# Substitutions in a minibinder against a bacterial PIN domain-containing protein

The target was a bacterial PIN domain-containing protein.

Target sequence: MSGRYLLDTNAIINLLKDENASFKFKDKKGVYFVSIITEMELLSFKDITKQDKIKIKKFLPKSCIININKAIKDKTIELRKKKSIKLPDAVICATAMVKNLTLVSDDERLSKIKGLNIVALSDFVD

Starting minibinder sequence: MLSYEEKIALAEREIARLDQQLAAAVASGKNNEDRIRRIKQRIIAVTKQAAAYEELLDAEEERQRQ

In silico complex, binder last:
């Protein structure tokens, strides 16, 4: 399955933990991105090892990381006004909506956001 | 000379065109793996180009509001 996707933080963690799931990216022909907030969350874990940092950086080349621009900021603020959603999740959803990406996430709370194209990671792999 | 807004719009149209080409290459079978890789790399490159223009537009608009 082709397309342009945004992986949330938990999706990346699960893919890094399970080499079979990482290998079986259901849509190997898709293009994958992540928010800069996801990179911040992954690299800021207190007990992160040097090996973990290397794995994360290999999985997240700089070319796949989307920064927060004015449009994403404005959409984040809008989502936060209308929904009880934590700031990192709001940035990720806003990024997907502004950049026209399908969000890959198992967070059921995000599936209720109107205008968000979302697929579960379990449906995405296998 | 094109404005930043116009350059962003052109980049977005190119991404949509490349996305259609990607879907077609995927549907035609495995013999297209090199073509699929090239299309994906092009999508990534044009996405970065659009982001750079978006930053320039944001900076331009901020200067005009001050």
């Amino acid at each position: 399955m082709s397309g342009r996707y945004l992986l949330d933080t938990n999706a990346i963690i699960n893919l890094l933990k399970d080499e079979n799931a990482s290998f079986k990216f259901k849509d190997k022909k898709g293009v994958y991105f992540v928010s800069i907030i996801t990179e911040m969350e992954l690299l800021s874990f207190k007990d992160i090892t040097k090996q973990d940092k290397i794995k994360i950086k290999k999985f997240l080349p700089k070319s796949c990381i989307i920064n927060i621009n004015k449009a994403i900021k404005d959409k984040t603020i809008e989502l936060r006004k209308k929904k009880s959603i934590k700031l990192p999740d709001a940035v990720i959803c806003a990024t997907a909506m502004v950049k026209n990406l399908t969000l890959v996430s198992d967070d059921e709370r995000l599936s209720k956001i109107k205008g968000l194209n979302i697929v579960a990671l379990s449906d995405f792999v296998d | 000379m094109l404005s930043y807004e116009e350059k962003i719009a052109l980049a977005e149209r190119e991404i949509a065109r490349l996305d259609q080409q990607l879907a077609a290459a995927v549907a035609s079978g495995k013999n297209n793996e090199d073509r699929i890789r090239r299309i994906k790399q092009r999508i990534i490159a044009v996405t970065k180009q659009a982001a750079a223009y978006e930053e320039l537009l944001d900076a331009e608009e901020e200067r005009q509001r001050q």

All structures and effects on binding described here were computed, not measured.

## Round 1: p.Asp58Lys

The starting design served as the first template. In its second helix, p.Asp58Lys reversed the charge of a residue that hydrogen-bonded to the backbone of target Lys70. The substitution was predicted to diminish binding greatly and was dropped. The variant could not be placed reliably on the target. Lysine probably could not take over the aspartate's role as a hydrogen-bond acceptor, and it may also have been repelled by target Lys70.

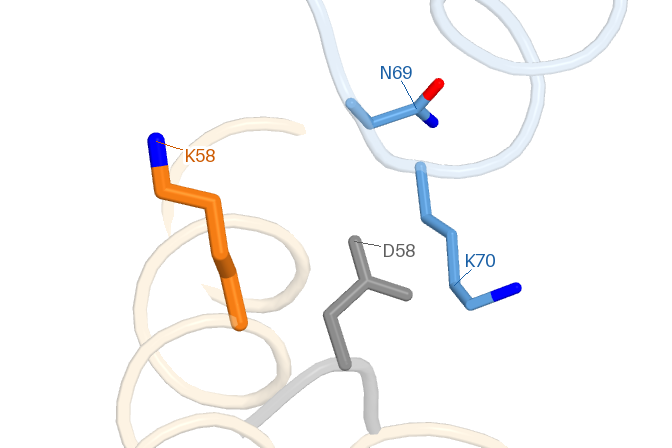
The p.Asp58Lys site, with the old side chain in gray, the new one in orange, and target Asn69 and Lys70 in blue. Only one of the repeated predictions is pictured each time, with dashes for its possible hydrogen bonds; the discussion ignores those that don't recur across predictions.

## Round 2: p.Lys40Asn

Binder Lys40, in helix 2, hydrogen-bonded to the backbone of target Lys28 and Gly30 and lay against target Lys29 and Val31. With p.Lys40Asn, predicted binding diminished sharply, so the lysine stayed. No dependable bound arrangement emerged. Asparagine was likely too short to reach the loop backbone while also covering the neighbouring residues.

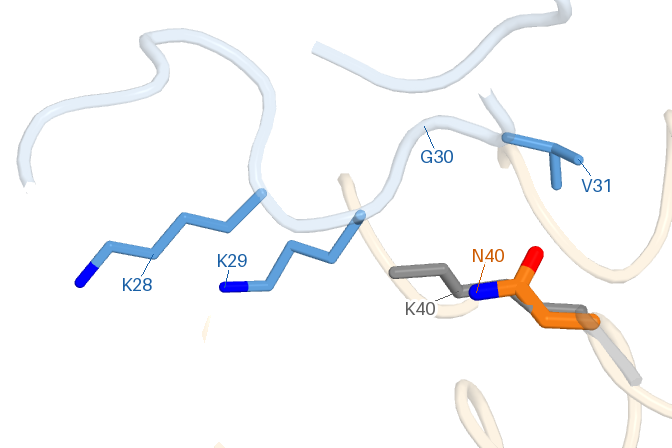
The p.Lys40Asn variant laid onto the template's pose, beside target Lys28, Lys29, Gly30 and Val31.

## Round 3: p.Lys48Gln

The substitution p.Lys48Gln put a neutral amide in place of a helix 2 lysine that rested on target Ser63. It was predicted to boost binding, and the variant became the template. Gln48 kept that contact and added a hydrogen bond to the serine's backbone. The new bond may explain the gain, perhaps helped by the removal of a positive charge near target Lys62.

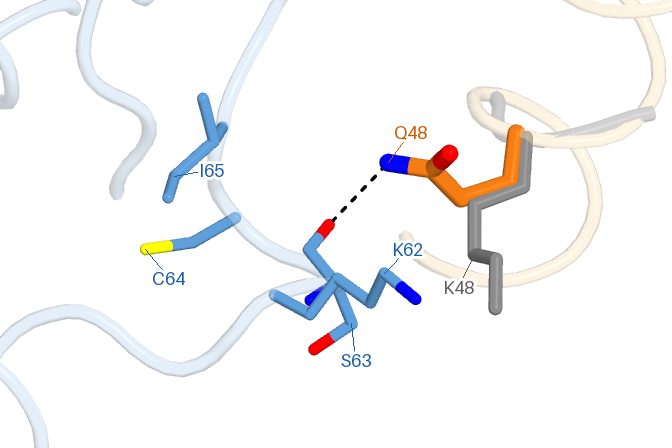
Close-up of p.Lys48Gln with target Lys62, Ser63, Cys64 and Ile65.

## Round 4: p.Asp58Pro

In p.Asp58Pro, proline replaced the helix 2 aspartate that bonded to the backbone of target Lys70. Binding was predicted to diminish severely, and the template was kept. The variant had no trustworthy position on the target. Proline tends to disrupt helices and, like the lysine tried here, lacks a carboxylate, which suggested that the aspartate's own interaction mattered.

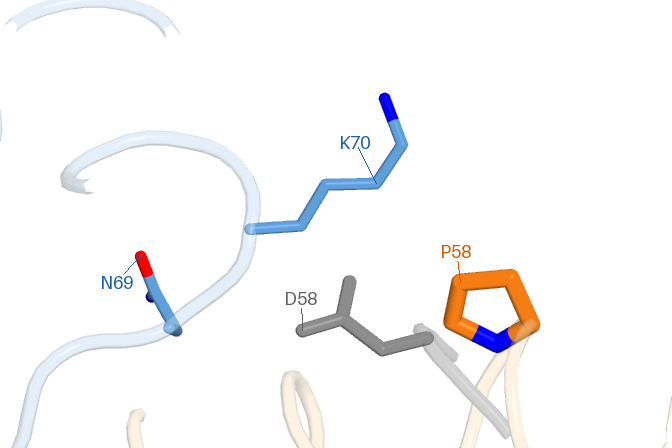
The p.Asp58Pro variant superimposed on the template's pose, near target Asn69 and Lys70.

## Round 5: p.Gln48Met

Binder Gln48 touched target Ser63 and hydrogen-bonded to its backbone, and p.Gln48Met made this side chain nonpolar. The change was predicted to diminish binding greatly and was not retained. Met48 lay against target Phe33 instead of Ser63. Binder Lys40 gained a bond to the backbone of target Lys28, while binder Leu22 and Ile36 lost contact with target Ser2 and Lys29, respectively. A hydrophobic contact apparently could not replace the amide's polar attachment.

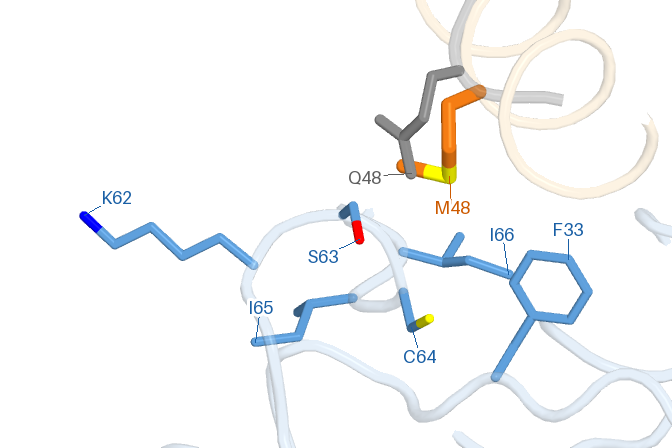
The p.Gln48Met site with target Phe33 and the stretch from Lys62 to Ile66.

## Round 6: p.Ile44His

In the middle of helix 2, p.Ile44His replaced an isoleucine seated on target Val31, Phe33 and Ser63. Predicted binding was essentially unchanged, and the template kept Ile44. The histidine held the same contacts, reached target Cys64 and hydrogen-bonded to the backbone of target Ser63. Binder Gln48 gained a bond to the backbone of target Ile65, while binder Ile36 left target Lys29. The cost of partly burying a polar ring may have cancelled the added interactions.

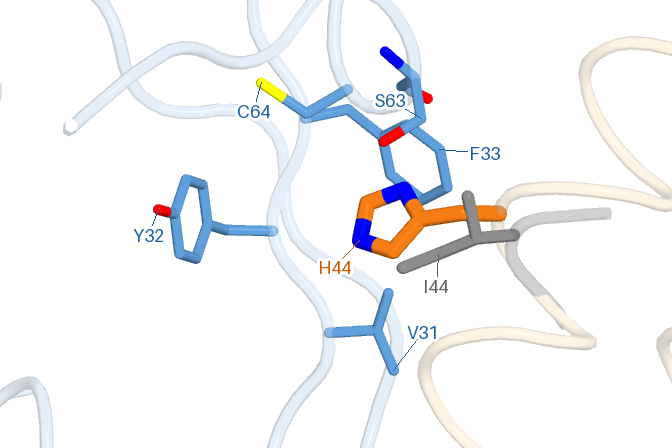
Close-up of p.Ile44His among target Val31, Tyr32, Phe33, Ser63 and Cys64.

## Round 7: p.Ile44Phe

The same isoleucine, on target Val31, Phe33 and Ser63, was exchanged for a nonpolar ring in p.Ile44Phe. This was predicted to diminish binding and was set aside. Phe44 kept those partners and added target Cys64, but binder Leu22 lost contact with target Ser2, and binder Gln48 no longer rested on target Ser63. Larger than isoleucine or histidine, phenylalanine may have nudged the binder away from its other contacts.

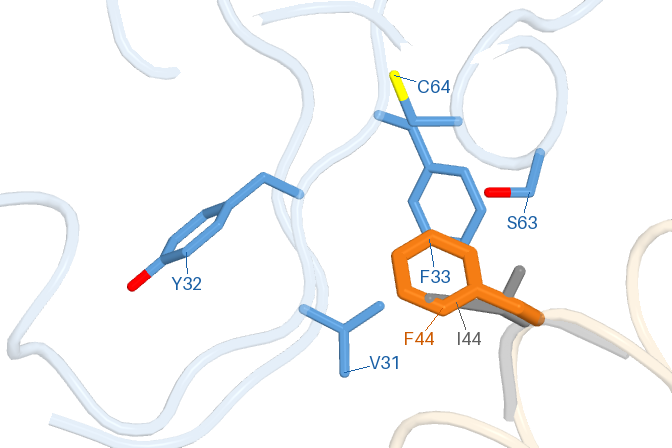
The p.Ile44Phe site with target Val31, Tyr32, Phe33, Ser63 and Cys64.

## Round 8: p.Glu54Asp

Binder Glu54, in helix 2, formed a hydrogen bond with target Asn69 and a salt bridge with target Lys99. Shortening it by one methylene, p.Glu54Asp, was predicted to diminish binding drastically, so glutamate remained. The modelled complex was too uncertain to show new contacts. Since the charge was preserved, the likely problem was reach: the shorter side chain could not bring its carboxylate to both partners.

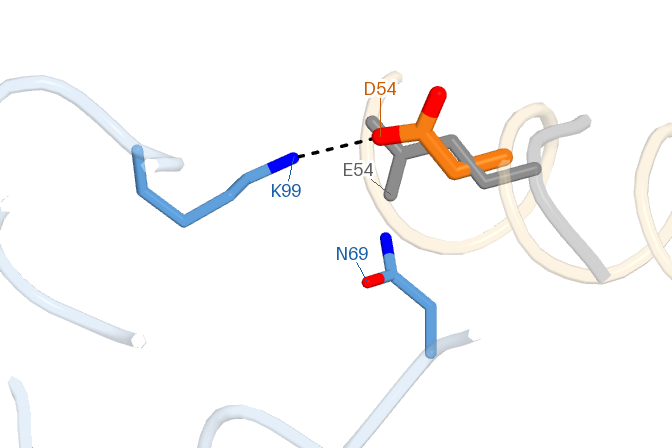
Close-up of p.Glu54Asp with target Asn69 and Lys99.

## Round 9: p.Ile15Leu

In helix 1, p.Ile15Leu moved the branch point of a side chain that leaned on target Arg4. The substitution was predicted to boost binding and joined Gln48 in the template. Leu15 still touched target Arg4, and binder Ile36 lost its contact with target Lys29. These contacts did not explain the gain, although leucine's stronger preference for helices may have contributed.

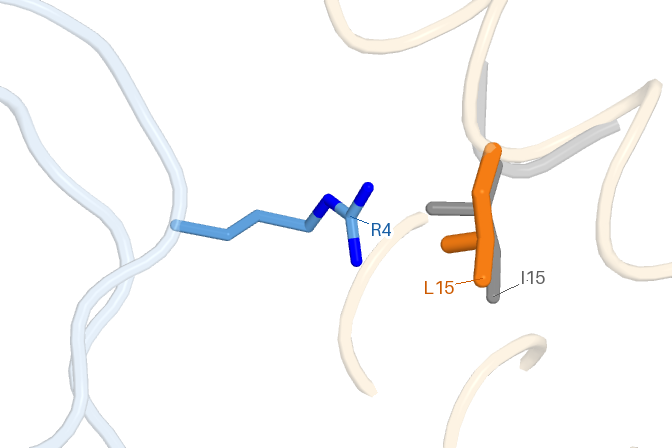
The p.Ile15Leu site beside target Arg4.

## Round 10: p.Ala51Lys

Binder Ala51, in helix 2, only grazed target Lys99, and p.Ala51Lys put a long, positive side chain there. Predicted binding diminished steeply, and the alanine was kept. Lys51 hydrogen-bonded to the backbone of target Ile65, binder Glu12 gained a salt bridge with target Lys99, and binder Glu54 settled against target Asn69. However, binder Asp58 lost both its hydrogen bond and its packing with target Lys70. That loss plausibly outweighed the gains, in line with rounds 1 and 4.

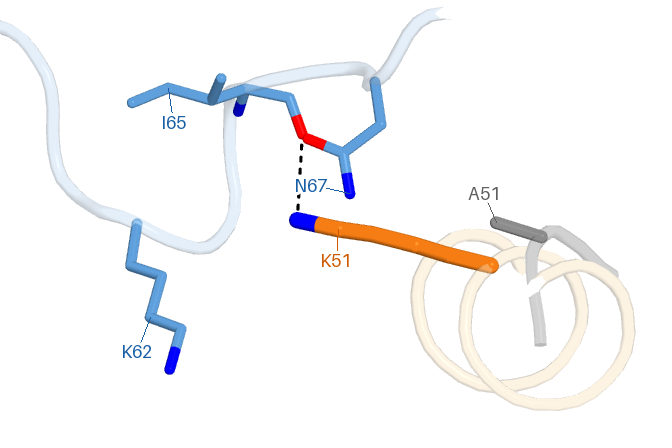
Close-up of p.Ala51Lys with target Lys62, Ile65 and Asn67.

## Round 11: p.Glu12Val

The substitution p.Glu12Val replaced a helix 1 glutamate that had no persistent contact with the target. It was predicted to diminish binding greatly and was discarded. Valine made no lasting contact either, so the interface offered no direct explanation. Its low helix propensity, or the loss of negative charge near a lysine-rich target, might have been responsible.

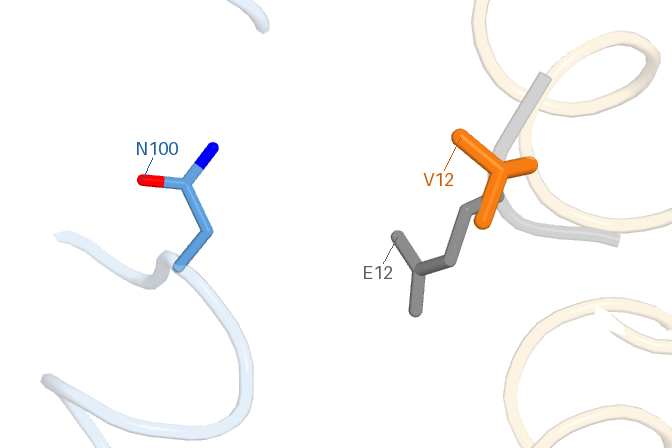
The p.Glu12Val site with target Asn100.

## Round 12: p.Ala23Ile

Binder Ala23, in helix 1, lightly brushed target Ser2 before p.Ala23Ile enlarged it. Binding was predicted to diminish sharply, leaving the template as it was. Ile23 had the same marginal contact, which did not account for the drop. A bulky, branched side chain may have suited this part of the helix less well than alanine.

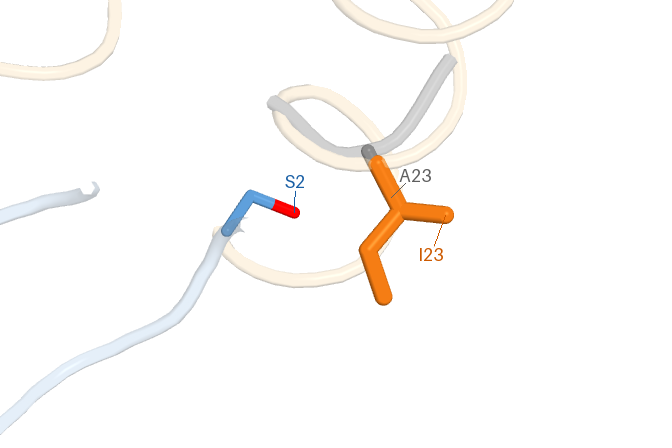
Close-up of p.Ala23Ile near target Ser2.

## Round 13: p.Gln48Val

In the current template, binder Gln48 lay against target Ser63, and p.Gln48Val made it short and branched. The change was predicted to diminish binding severely, so glutamine stayed. No reliable placement of the variant emerged. Together with the methionine result, this suggested that the position needed a polar group able to reach the target backbone.

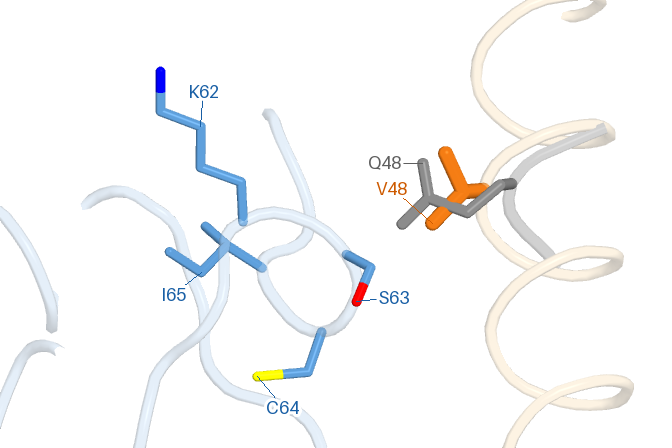
The p.Gln48Val site with target Lys62, Ser63, Cys64 and Ile65.

## Round 14: p.Ala23Ser

With p.Ala23Ser, a hydroxyl was added to the helix 1 alanine that just skimmed target Ser2. Predicted binding diminished greatly, and the substitution was dropped. Serine also made only glancing contact, leaving the cause unclear. Serine and isoleucine both favor helices less than alanine does, so an effect on the binder's local shape would fit both results.

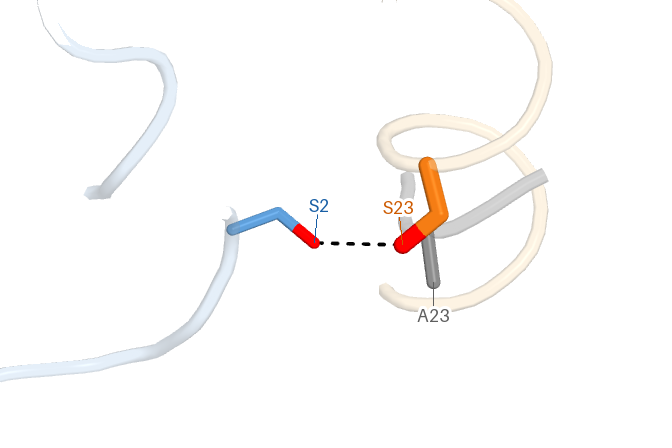
Close-up of p.Ala23Ser beside target Ser2.

## Round 15: p.Leu22Asp

Binder Leu22, in helix 1, rested on target Ser2, and p.Leu22Asp swapped it for a short acid. This was predicted to diminish binding drastically and was not carried forward. The variant's position on the target was uncertain. A carboxylate is costly to shield from water, and it probably could not supply the packing that leucine had provided.

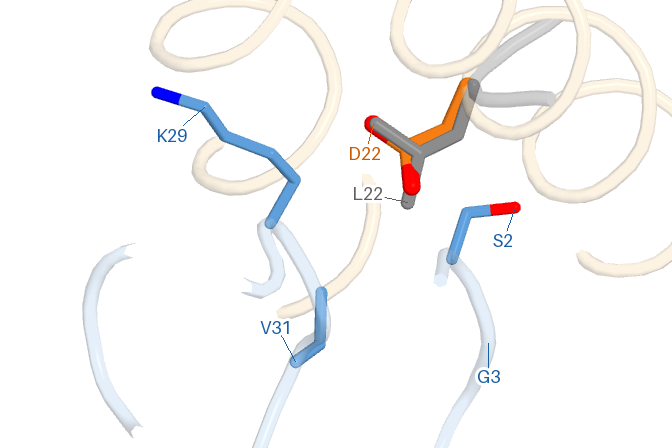
The p.Leu22Asp variant laid onto the template's pose, with target Ser2, Gly3, Lys29 and Val31.

## Round 16: p.Glu33Gln

Early in helix 2, p.Glu33Gln neutralized a glutamate that had formed a salt bridge with target Lys29 in the starting design but had no stable target contact in the current template. Binding was predicted to stay about level, and Glu33 was retained. Glutamine found no regular partner either, so the charge seemed dispensable by this stage.

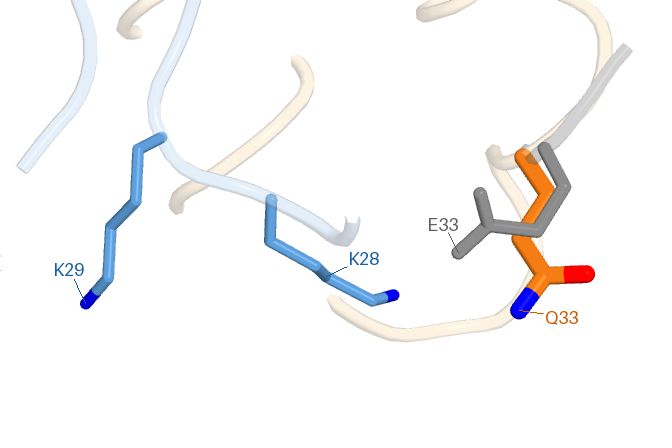
The p.Glu33Gln site with target Lys28 and Lys29.

## Round 17: p.Leu22Gln

The substitution p.Leu22Gln placed a neutral, polar side chain where the binder's leucine met target Ser2. It was predicted to diminish binding, and the template did not change. Gln22 kept that contact and hydrogen-bonded to the backbone of target Gly3 and Lys29, while binder Ile36 regained contact with target Lys29. The bonds may not have repaid the cost of removing water from the amide, a milder form of the penalty suspected for aspartate.

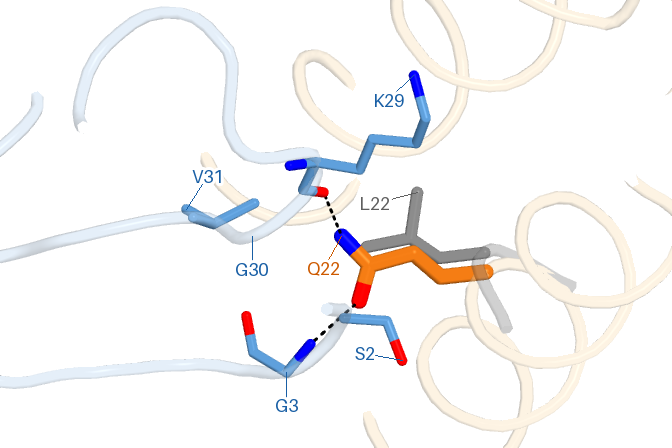
Close-up of p.Leu22Gln with target Ser2, Gly3, Lys29, Gly30 and Val31.

## Round 18: p.Leu22Ile

In p.Leu22Ile, the helix 1 leucine touching target Ser2 was exchanged for its isomer. The change was predicted to boost binding and entered the template. Ile22 lay against target Lys29 instead. Binder Ala23 also met target Lys29, binder Val26 reached target Lys28, and binder Lys40 gained a bond to that residue's backbone, while binder Asp19 lost its packing against target Arg4. A differently shaped but still nonpolar side chain apparently seated the binder better on this loop.

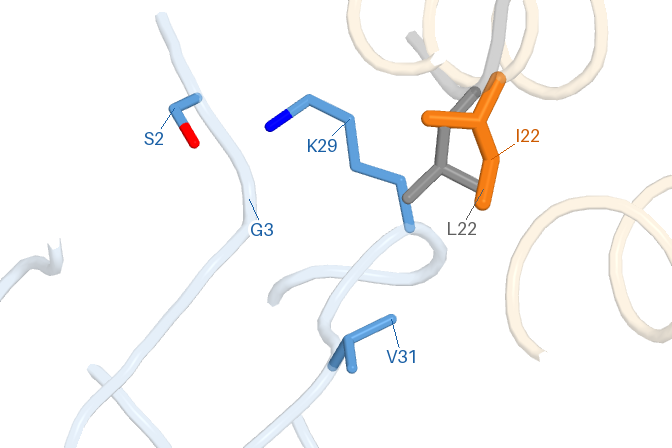
The p.Leu22Ile site with target Ser2, Gly3, Lys29 and Val31.

## The resulting design and the target's preferences

The best design carried p.Ile15Leu/p.Leu22Ile/p.Lys48Gln. Together, these substitutions were predicted to boost binding greatly over the starting design, and the interface was modelled with confidence.

Final sequence: MLSYEEKIALAERELARLDQQIAAAVASGKNNEDRIRRIKQRIIAVTQQAAAYEELLDAEEERQRQ

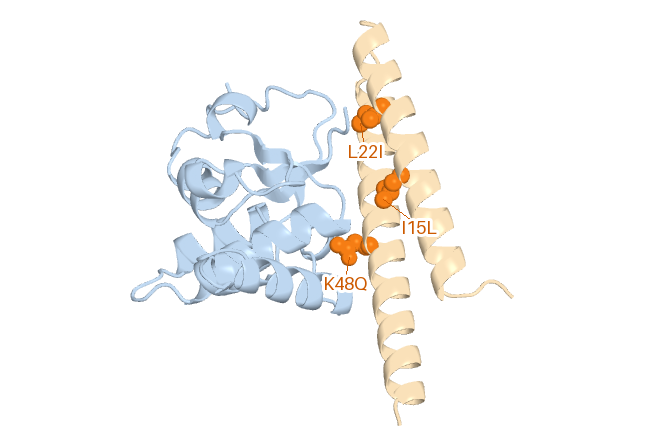
The whole final complex, with the target in pale blue, the binder in pale orange and the side chains of p.Ile15Leu/p.Leu22Ile/p.Lys48Gln as orange spheres.

The predictions favored a binder whose second helix covered a hydrophobic patch, with Ile43, Ile44 and Thr47 over target Val31 and Phe33, flanked by polar side chains of suitable reach. On one side, the long binder Lys40 bonded to the backbone of target Lys28. On the other, the amide of binder Gln48 bonded to the backbone of target Ser63 and Ile65. Further along, binder Glu54 engaged target Asn69 and Lys99, binder Glu55 bonded to target Asn67, and binder Asp58 held the backbone of target Lys70.

In helix 1, the predictions favored nonpolar residues against the target's Lys28 and Lys29 loop, with isoleucine at 22 and alanine at 23 alongside Val26. Binder Asp19 formed a salt bridge with target Arg4. Leucine at 15 and glutamate at 12 were also preferred, for reasons the contacts did not reveal.

Predicted binding suffered from shortening binder Lys40 or Glu54, replacing Asp58 or Ala23, or making position 48 nonpolar or position 22 polar. Phenylalanine at 44, lysine at 51 and valine at 12 were likewise disfavored. Extra contacts alone were a poor guide, since several variants gained hydrogen bonds with no boost in predicted binding.